# Nanobody changes against a Pseudomonas Ada metal-binding domain-containing protein

Target, the Ada metal-binding domain-containing protein from Pseudomonas: MNIQTALLPPHAEMVRAMLERDTAYEGVFFTAVKTTGIFCRPSCTARKPKPENVEFFAHADDCLSAGYRACLRCKPLDAAAIAPDWVQR

Starting nanobody binder, numbered sequentially along the chain: QVQLVESGGGLVQAGGSLRLSCAASGITFRSANAGWYRQAPGKERELVAGIIKNSSKAYYADSVKGRFTISRDNAKNTVYLQMNSLKPEDTAVYYCAARRSPYSSSDYWGQGTQVTVSS

All structures and binding effects here came from computation rather than measurement.

## D107→K

Binder D107, in CDR3, grazed target T5, A6 and H59. With D107→K, the binder was a weaker predicted hit than the incumbent, the starting design. It could not be placed reliably on the target, so the cause was unclear, though a long, positive side chain may have suited this spot poorly.

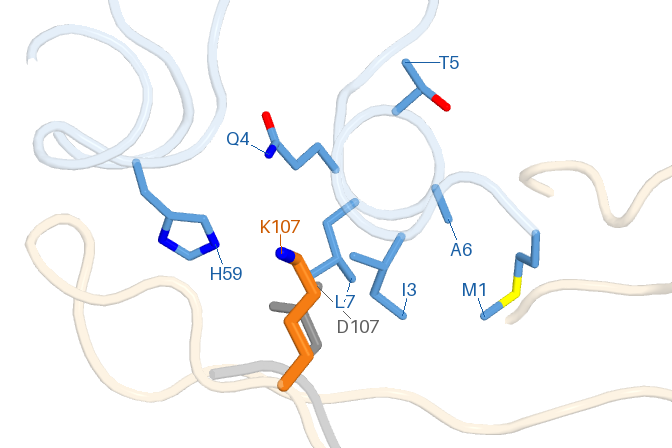
D107→K near target T5, A6 and H59, with the old side chain gray, the new one orange and target residues blue. The close-ups each come from a single predicted structure, whose polar contacts are dashed; the text counts only contacts that most of the models share.

## Y103→A

In CDR3, Y103 lay against target L77 and A79 and hydrogen-bonded to the backbones of D61 and A79. The predicted effect of Y103→A, judged against the incumbent, was a reduction in binding. No dependable pose emerged. A methyl group probably could not cover the hydrophobic surface that the ring had.

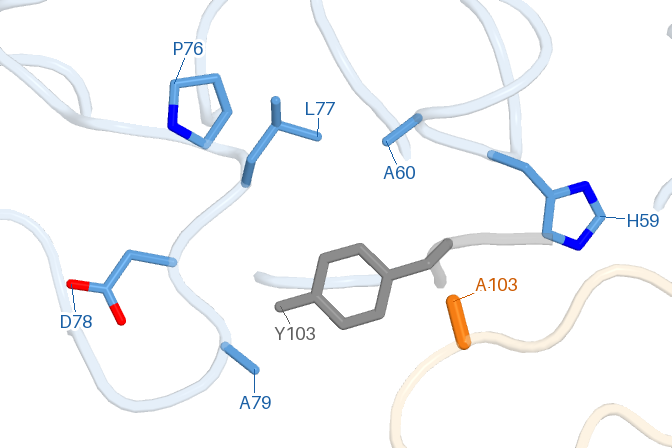
Y103→A, laid onto the earlier design's pose, near target L77 and A79.

## Y103→F

Y103→F removed only the hydroxyl from that ring beside target L77 and A79. In the model, this mutant engaged the target about as strongly as the incumbent, which stayed. Phenylalanine lost the bond to target A79, kept the other contacts and reached I82. Read alongside the alanine mutant, this suggested that the ring mattered more than its hydroxyl.

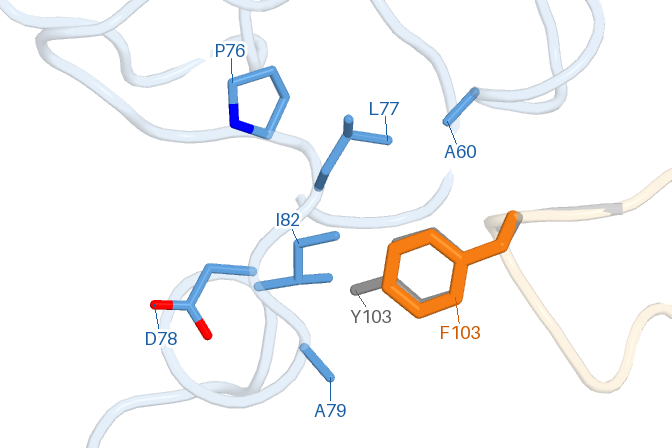
Y103→F near target L77, A79 and I82.

## S106→G

S106, in CDR3, only brushed target H59. The S106→G mutant was expected to bind on par with the incumbent and was not kept. Glycine made no lasting contact, and binder Y103 lost its bond to target A79. Neither interaction appeared to contribute much.

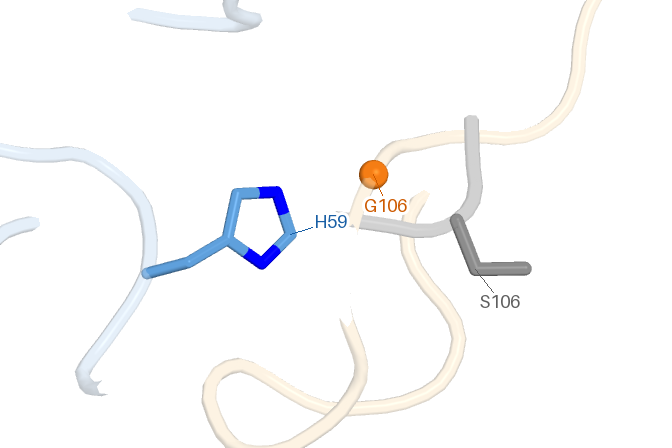
S106→G beside target H59.

## Y59→F

Binder Y59, in CDR2, hydrogen-bonded to the backbone of target L7 and rested on L8, P9 and P10. Y59→F gave a weaker predicted hit than the incumbent. Phenylalanine still lay along target L7 to P10, but the bond was gone, as was binder A97's packing on L7. This hydroxyl, unlike that of binder Y103, seemed to be a useful anchor.

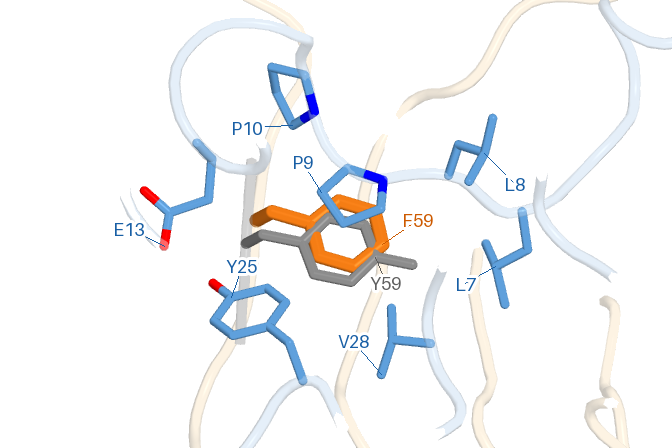
Y59→F along target L7, L8, P9 and P10.

## K57→Y

K57, in CDR2, formed a salt bridge with target D22 and leaned on A24 and Y25, close to the like-charged R16. The computed effect of K57→Y was a loss of binding relative to the incumbent. The mutant's position on the target was uncertain. Tyrosine cannot form a salt bridge, and pairing with D22 probably outweighed any repulsion from R16.

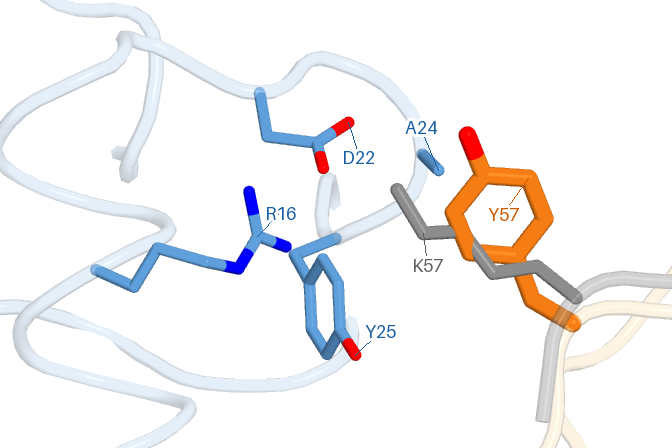
K57→Y among target R16, D22, A24 and Y25.

## A34→M

A34, in CDR1, had only marginal contact with target L7. The A34→M mutant engaged the target about as strongly as the incumbent in the prediction, and was set aside. Methionine touched L7 just as lightly, so its extra bulk apparently added nothing to the interface.

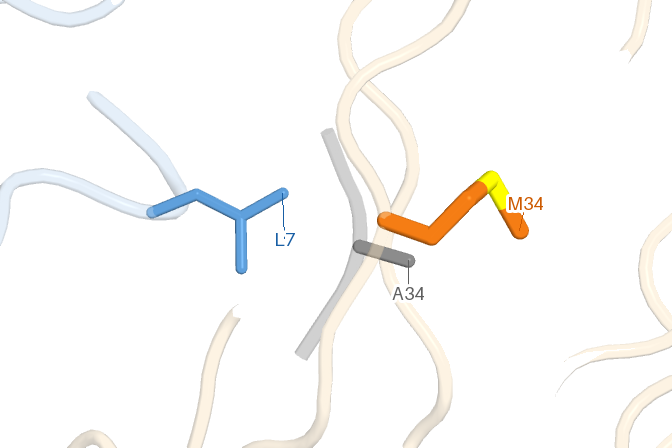
A34→M near target L7.

## S105→K

S105, in CDR3, skimmed target H59 and D62. The S105→K mutant was expected to bind more strongly than the incumbent, and replaced it.

The lysine itself held no steady contact. Binder Y103 gained packing on target F30 and A60 and traded its bonds to D61 and A79 for one to the P76 backbone, while binder R99 stopped packing on target L7. The benefit may have come from a resettled loop, but the contacts did not establish why.

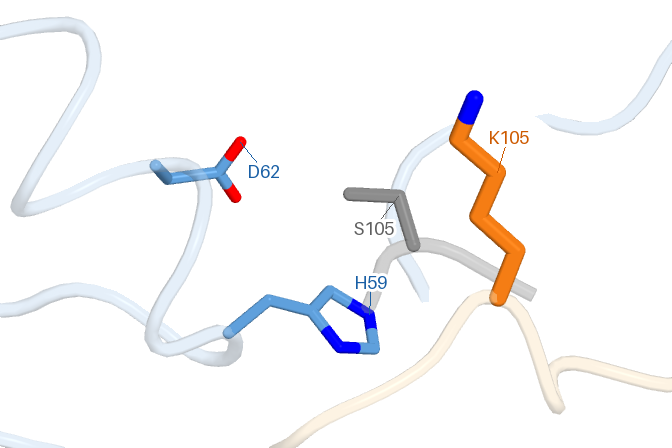
S105→K near target H59 and D62.

## I52→F and S101→N

I52, in CDR2, nestled against target A24, Y25 and V28, while S101, in CDR3, grazed target H59. With I52→F and S101→N, the binder was a far weaker predicted hit than the incumbent. No reliable pose was found. A rigid ring may have crowded the patch that isoleucine fitted, but the paired changes could not be judged separately.

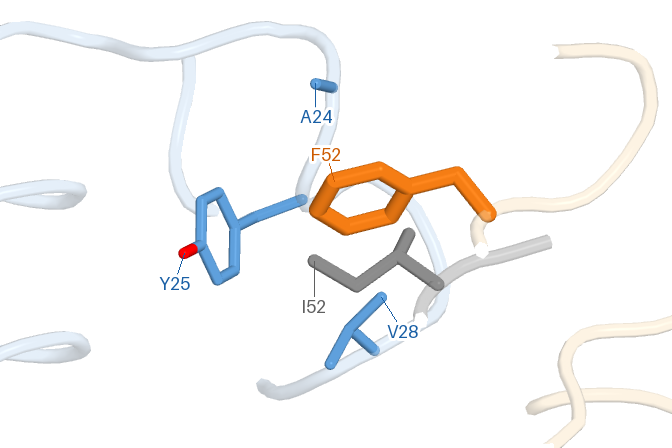
I52→F against target A24, Y25 and V28.

## N33→L

N33, in CDR1, sat at the fringe of target L7, G27 and V28. The modelled effect of N33→L was an improvement in binding, and this mutant became the incumbent. Leucine packed against L7 and V28. Similar in size to asparagine but nonpolar, it probably suited these two hydrophobic side chains better than an amide had.

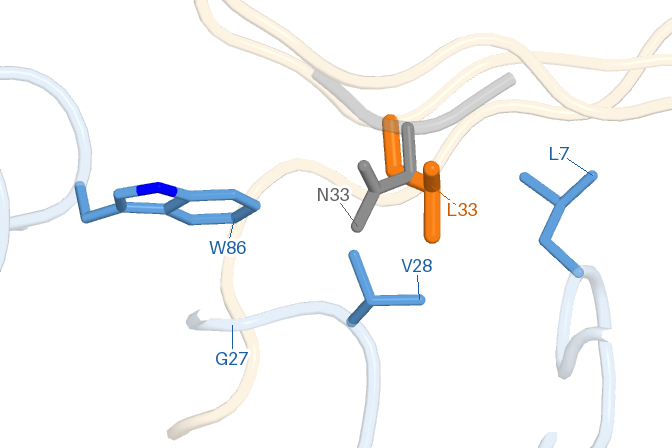
N33→L near target L7, G27 and V28.

## K53→R and D107→F

K53, in CDR2, had no persistent contact, and binder D107 by now hydrogen-bonded to target H59. The mutant carrying K53→R and D107→F was predicted to engage the target more strongly than the incumbent, and both changes were carried forward.

R53 formed a salt bridge with target D85 and lay against W86, a natural setting for a flat, positive guanidinium group. F107 covered target T5, A6 and L7. In the binder's framework, Y37 gained packing and a backbone bond at target Q4, while L47 left P9 and P10. Binder R99 also came off target H59. Either change, or both, could have supplied the gain.

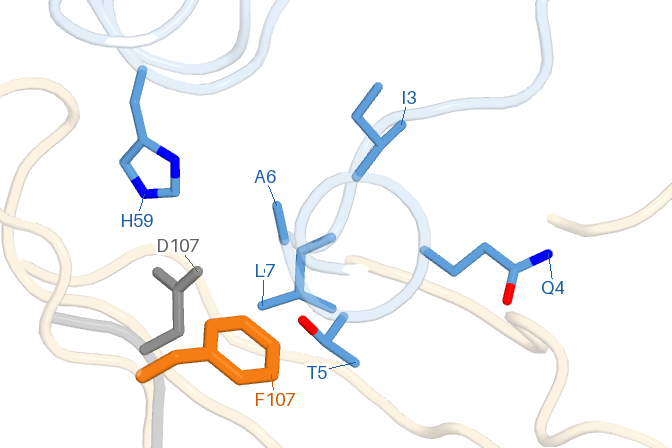
D107→F beside target T5, A6, L7 and H59.

## S101→R and F107→L

Binder S101 now rested on target W86, and F107 on target T5, A6 and L7. The mutant with S101→R and F107→L was expected to bind more weakly than the incumbent.

Arginine found no stable partner, and leucine no longer reached target T5. Binder I52 lost target V28 and binder R99 lost target A58, although binder Y59 and Y103 picked up contacts. Reduced packing was a plausible cause, but neither change was isolated.

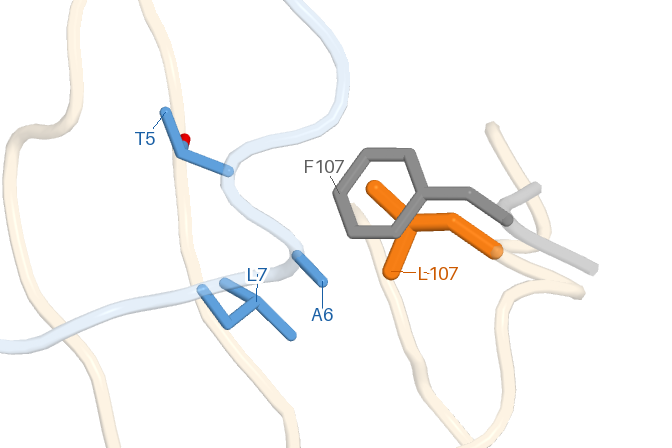
F107→L beside target T5, A6 and L7.

## L33→G and A97→D

Binder L33 packed on target L7 and V28, and A97, at the base of CDR3, now just touched L7. Together, L33→G and A97→D made a far weaker predicted hit than the incumbent. The mutant had no trustworthy pose. One change stripped away a hydrophobic side chain and the other put a charge beside target L7, and either could have been costly.

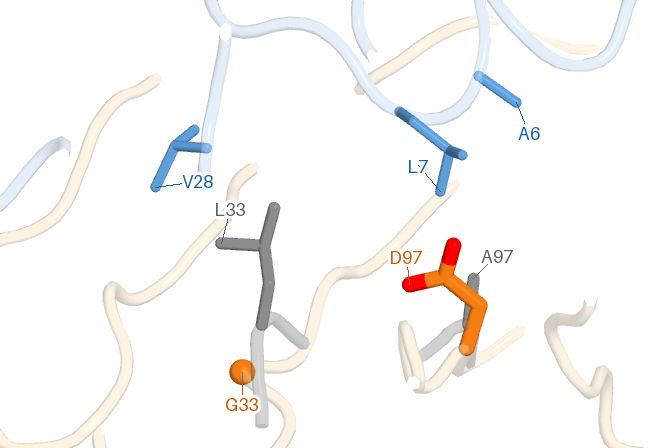
L33→G and A97→D around target A6, L7 and V28.

## R99→E and S101→R

R99, in CDR3, hydrogen-bonded to the backbones of target A6, G27, V28 and A58 and packed on A58, while binder S101 lay on target W86. The computed effect of R99→E with S101→R was a large reduction in binding from the incumbent.

Glutamate touched target A6 and bonded to H59 and the L7 backbone. R101 bonded to the backbones of target L7, G27 and V28, partly taking over the old arginine's role. However, binder Y37 lost its bonds to target Q4 and L7, and binder P102 its bond to target A60. Relocating the arginine apparently could not preserve the surrounding network.

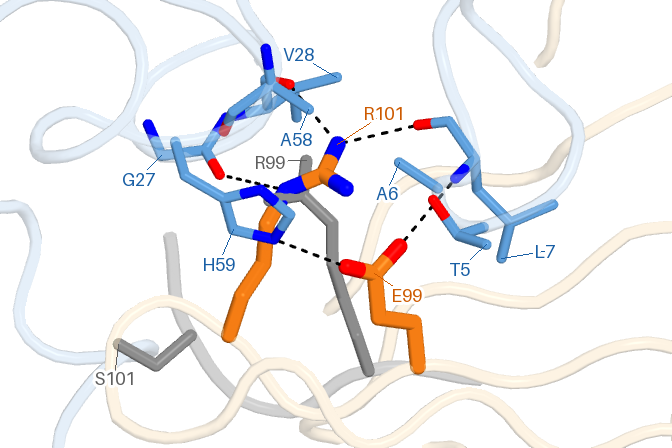
R99→E and S101→R among target A6, L7, G27, V28, A58 and H59.

## P102→G

P102, in CDR3, fitted against target G27, F30 and W86 and shared a backbone hydrogen bond with A60. The P102→G mutant engaged the target less strongly than the incumbent in the model. Glycine kept that bond and added one to G27, but the packing disappeared. Binder L33 also lost target V28, and binder R99 lost target A58. Proline probably both filled space and stiffened the loop.

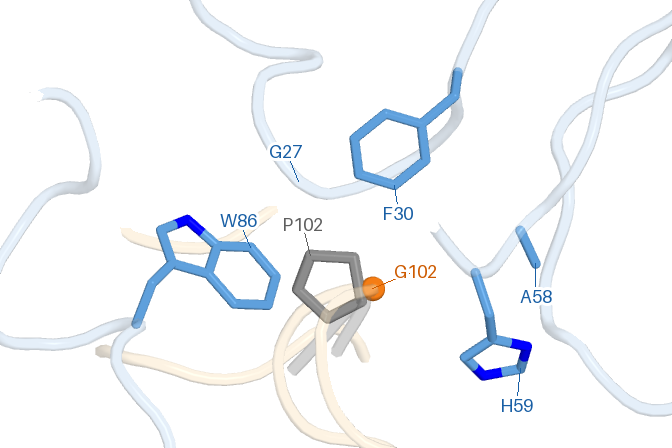
P102→G near target G27, F30 and W86.

## I52→R

Binder I52 still sat on target A24, Y25 and V28. The I52→R mutant was expected to bind far more weakly than the incumbent. No convincing pose was obtained. A long, charged side chain probably fitted this largely nonpolar patch badly, and here the change had been made alone.

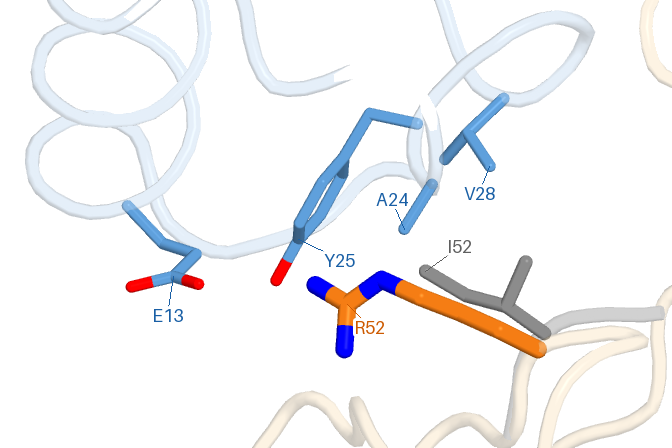
I52→R, laid onto the earlier design's pose, near target A24, Y25 and V28.

## I52→V and Y59→R

I52→V shortened the side chain on that same patch, while Y59→R replaced the tyrosine that bonded to target L7 and packed on P9 and P10. The binder with both was a far weaker predicted hit than the incumbent. It could not be positioned with confidence. Both changes plausibly cost packing, so valine's own effect remained unknown.

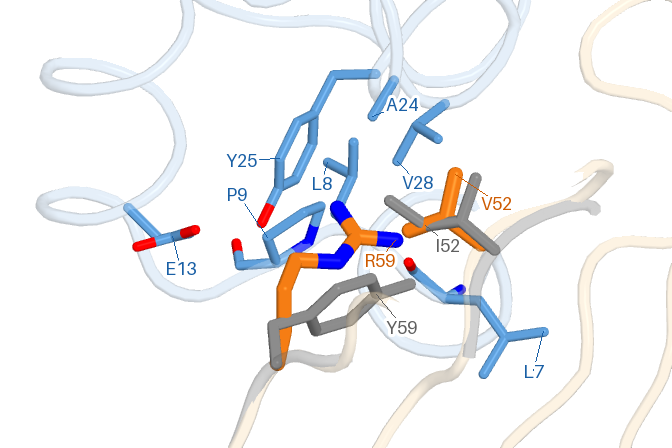
Y59→R and I52→V, laid onto the earlier design's pose, near target L7, P9, A24, Y25 and V28.

## R99→V

R99→V replaced only the arginine that bonded to the backbones of target A6, G27, V28 and A58. Its predicted effect was a reduction in binding against the incumbent. Valine merely brushed target L7 and H59. Binder Y37 again lost its bonds to target Q4 and L7, though it and binder L47 found other packing. Arginine's reach and ability to donate hydrogen bonds to backbone carbonyls probably mattered, since neither valine nor glutamate offers them.

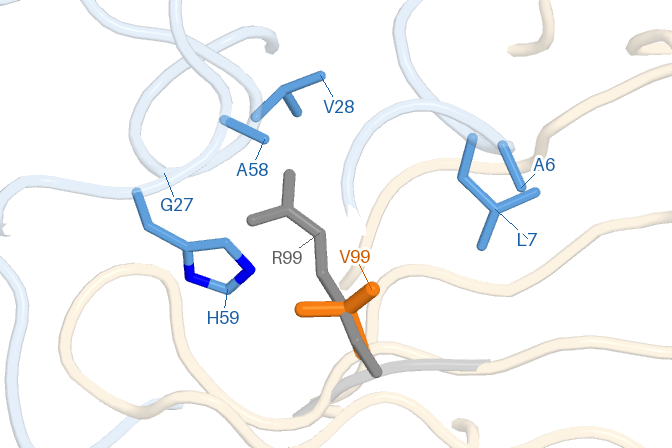
R99→V among target A6, L7, G27, V28, A58 and H59.

## G35→S

G35, in CDR1, lay just within reach of target L7. In the prediction, the G35→S mutant engaged the target far less strongly than the incumbent. Serine made no consistent contact, binder L33 came off target L7 and V28, and binder Y37 lost its bond to target Q4. Even a small side chain may have disturbed the fit around L7.

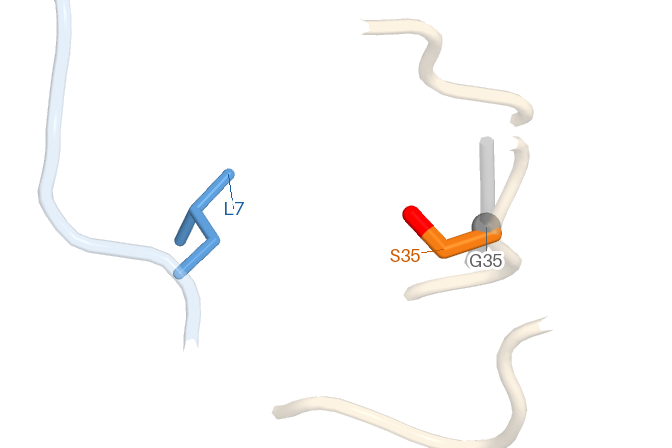
G35→S beside target L7.

## The best design and what the target wants

The best design carried N33→L, K53→R, S105→K and D107→F. It had a confidently modelled interface and was predicted to bind far better than the starting nanobody.

Its sequence: QVQLVESGGGLVQAGGSLRLSCAASGITFRSALAGWYRQAPGKERELVAGIIRNSSKAYYADSVKGRFTISRDNAKNTVYLQMNSLKPEDTAVYYCAARRSPYSKSFYWGQGTQVTVSS

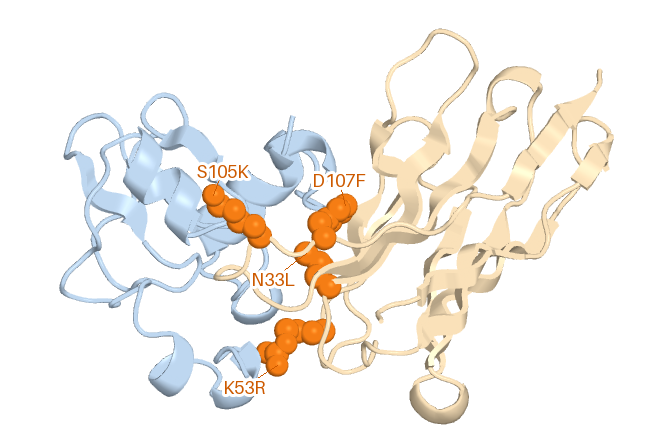
The whole final complex, with the target pale blue, the binder pale orange and side chains that differ from the start as orange spheres.

The predictions favored a close, mostly hydrophobic fit around the target's N-terminal stretch, Q4 to P10. Binder L33 and F107 packed there, as did the untested framework residues Y37 and W109. Binder position 59 did best with a tyrosine whose hydroxyl could reach the target backbone, and position 35 as a glycine.

In CDR2, the models favored isoleucine at 52 for target A24, Y25 and V28, and positive side chains at 57 and 53 for target D22 and D85. R53 and F107, however, were supported only as a pair. In CDR3, they favored arginine at 99 to bond with the target backbone, proline at 102 against target F30 and W86, and an aromatic ring at 103 over target L77 and A79. Lysine at 105 seemed to help indirectly.

The predictions argued against positive charge at binder positions 52 or 107, a side chain at 35, and giving up the arginine at 99, the salt bridge at 57, the hydroxyl at 59 or the rings at 102 and 103.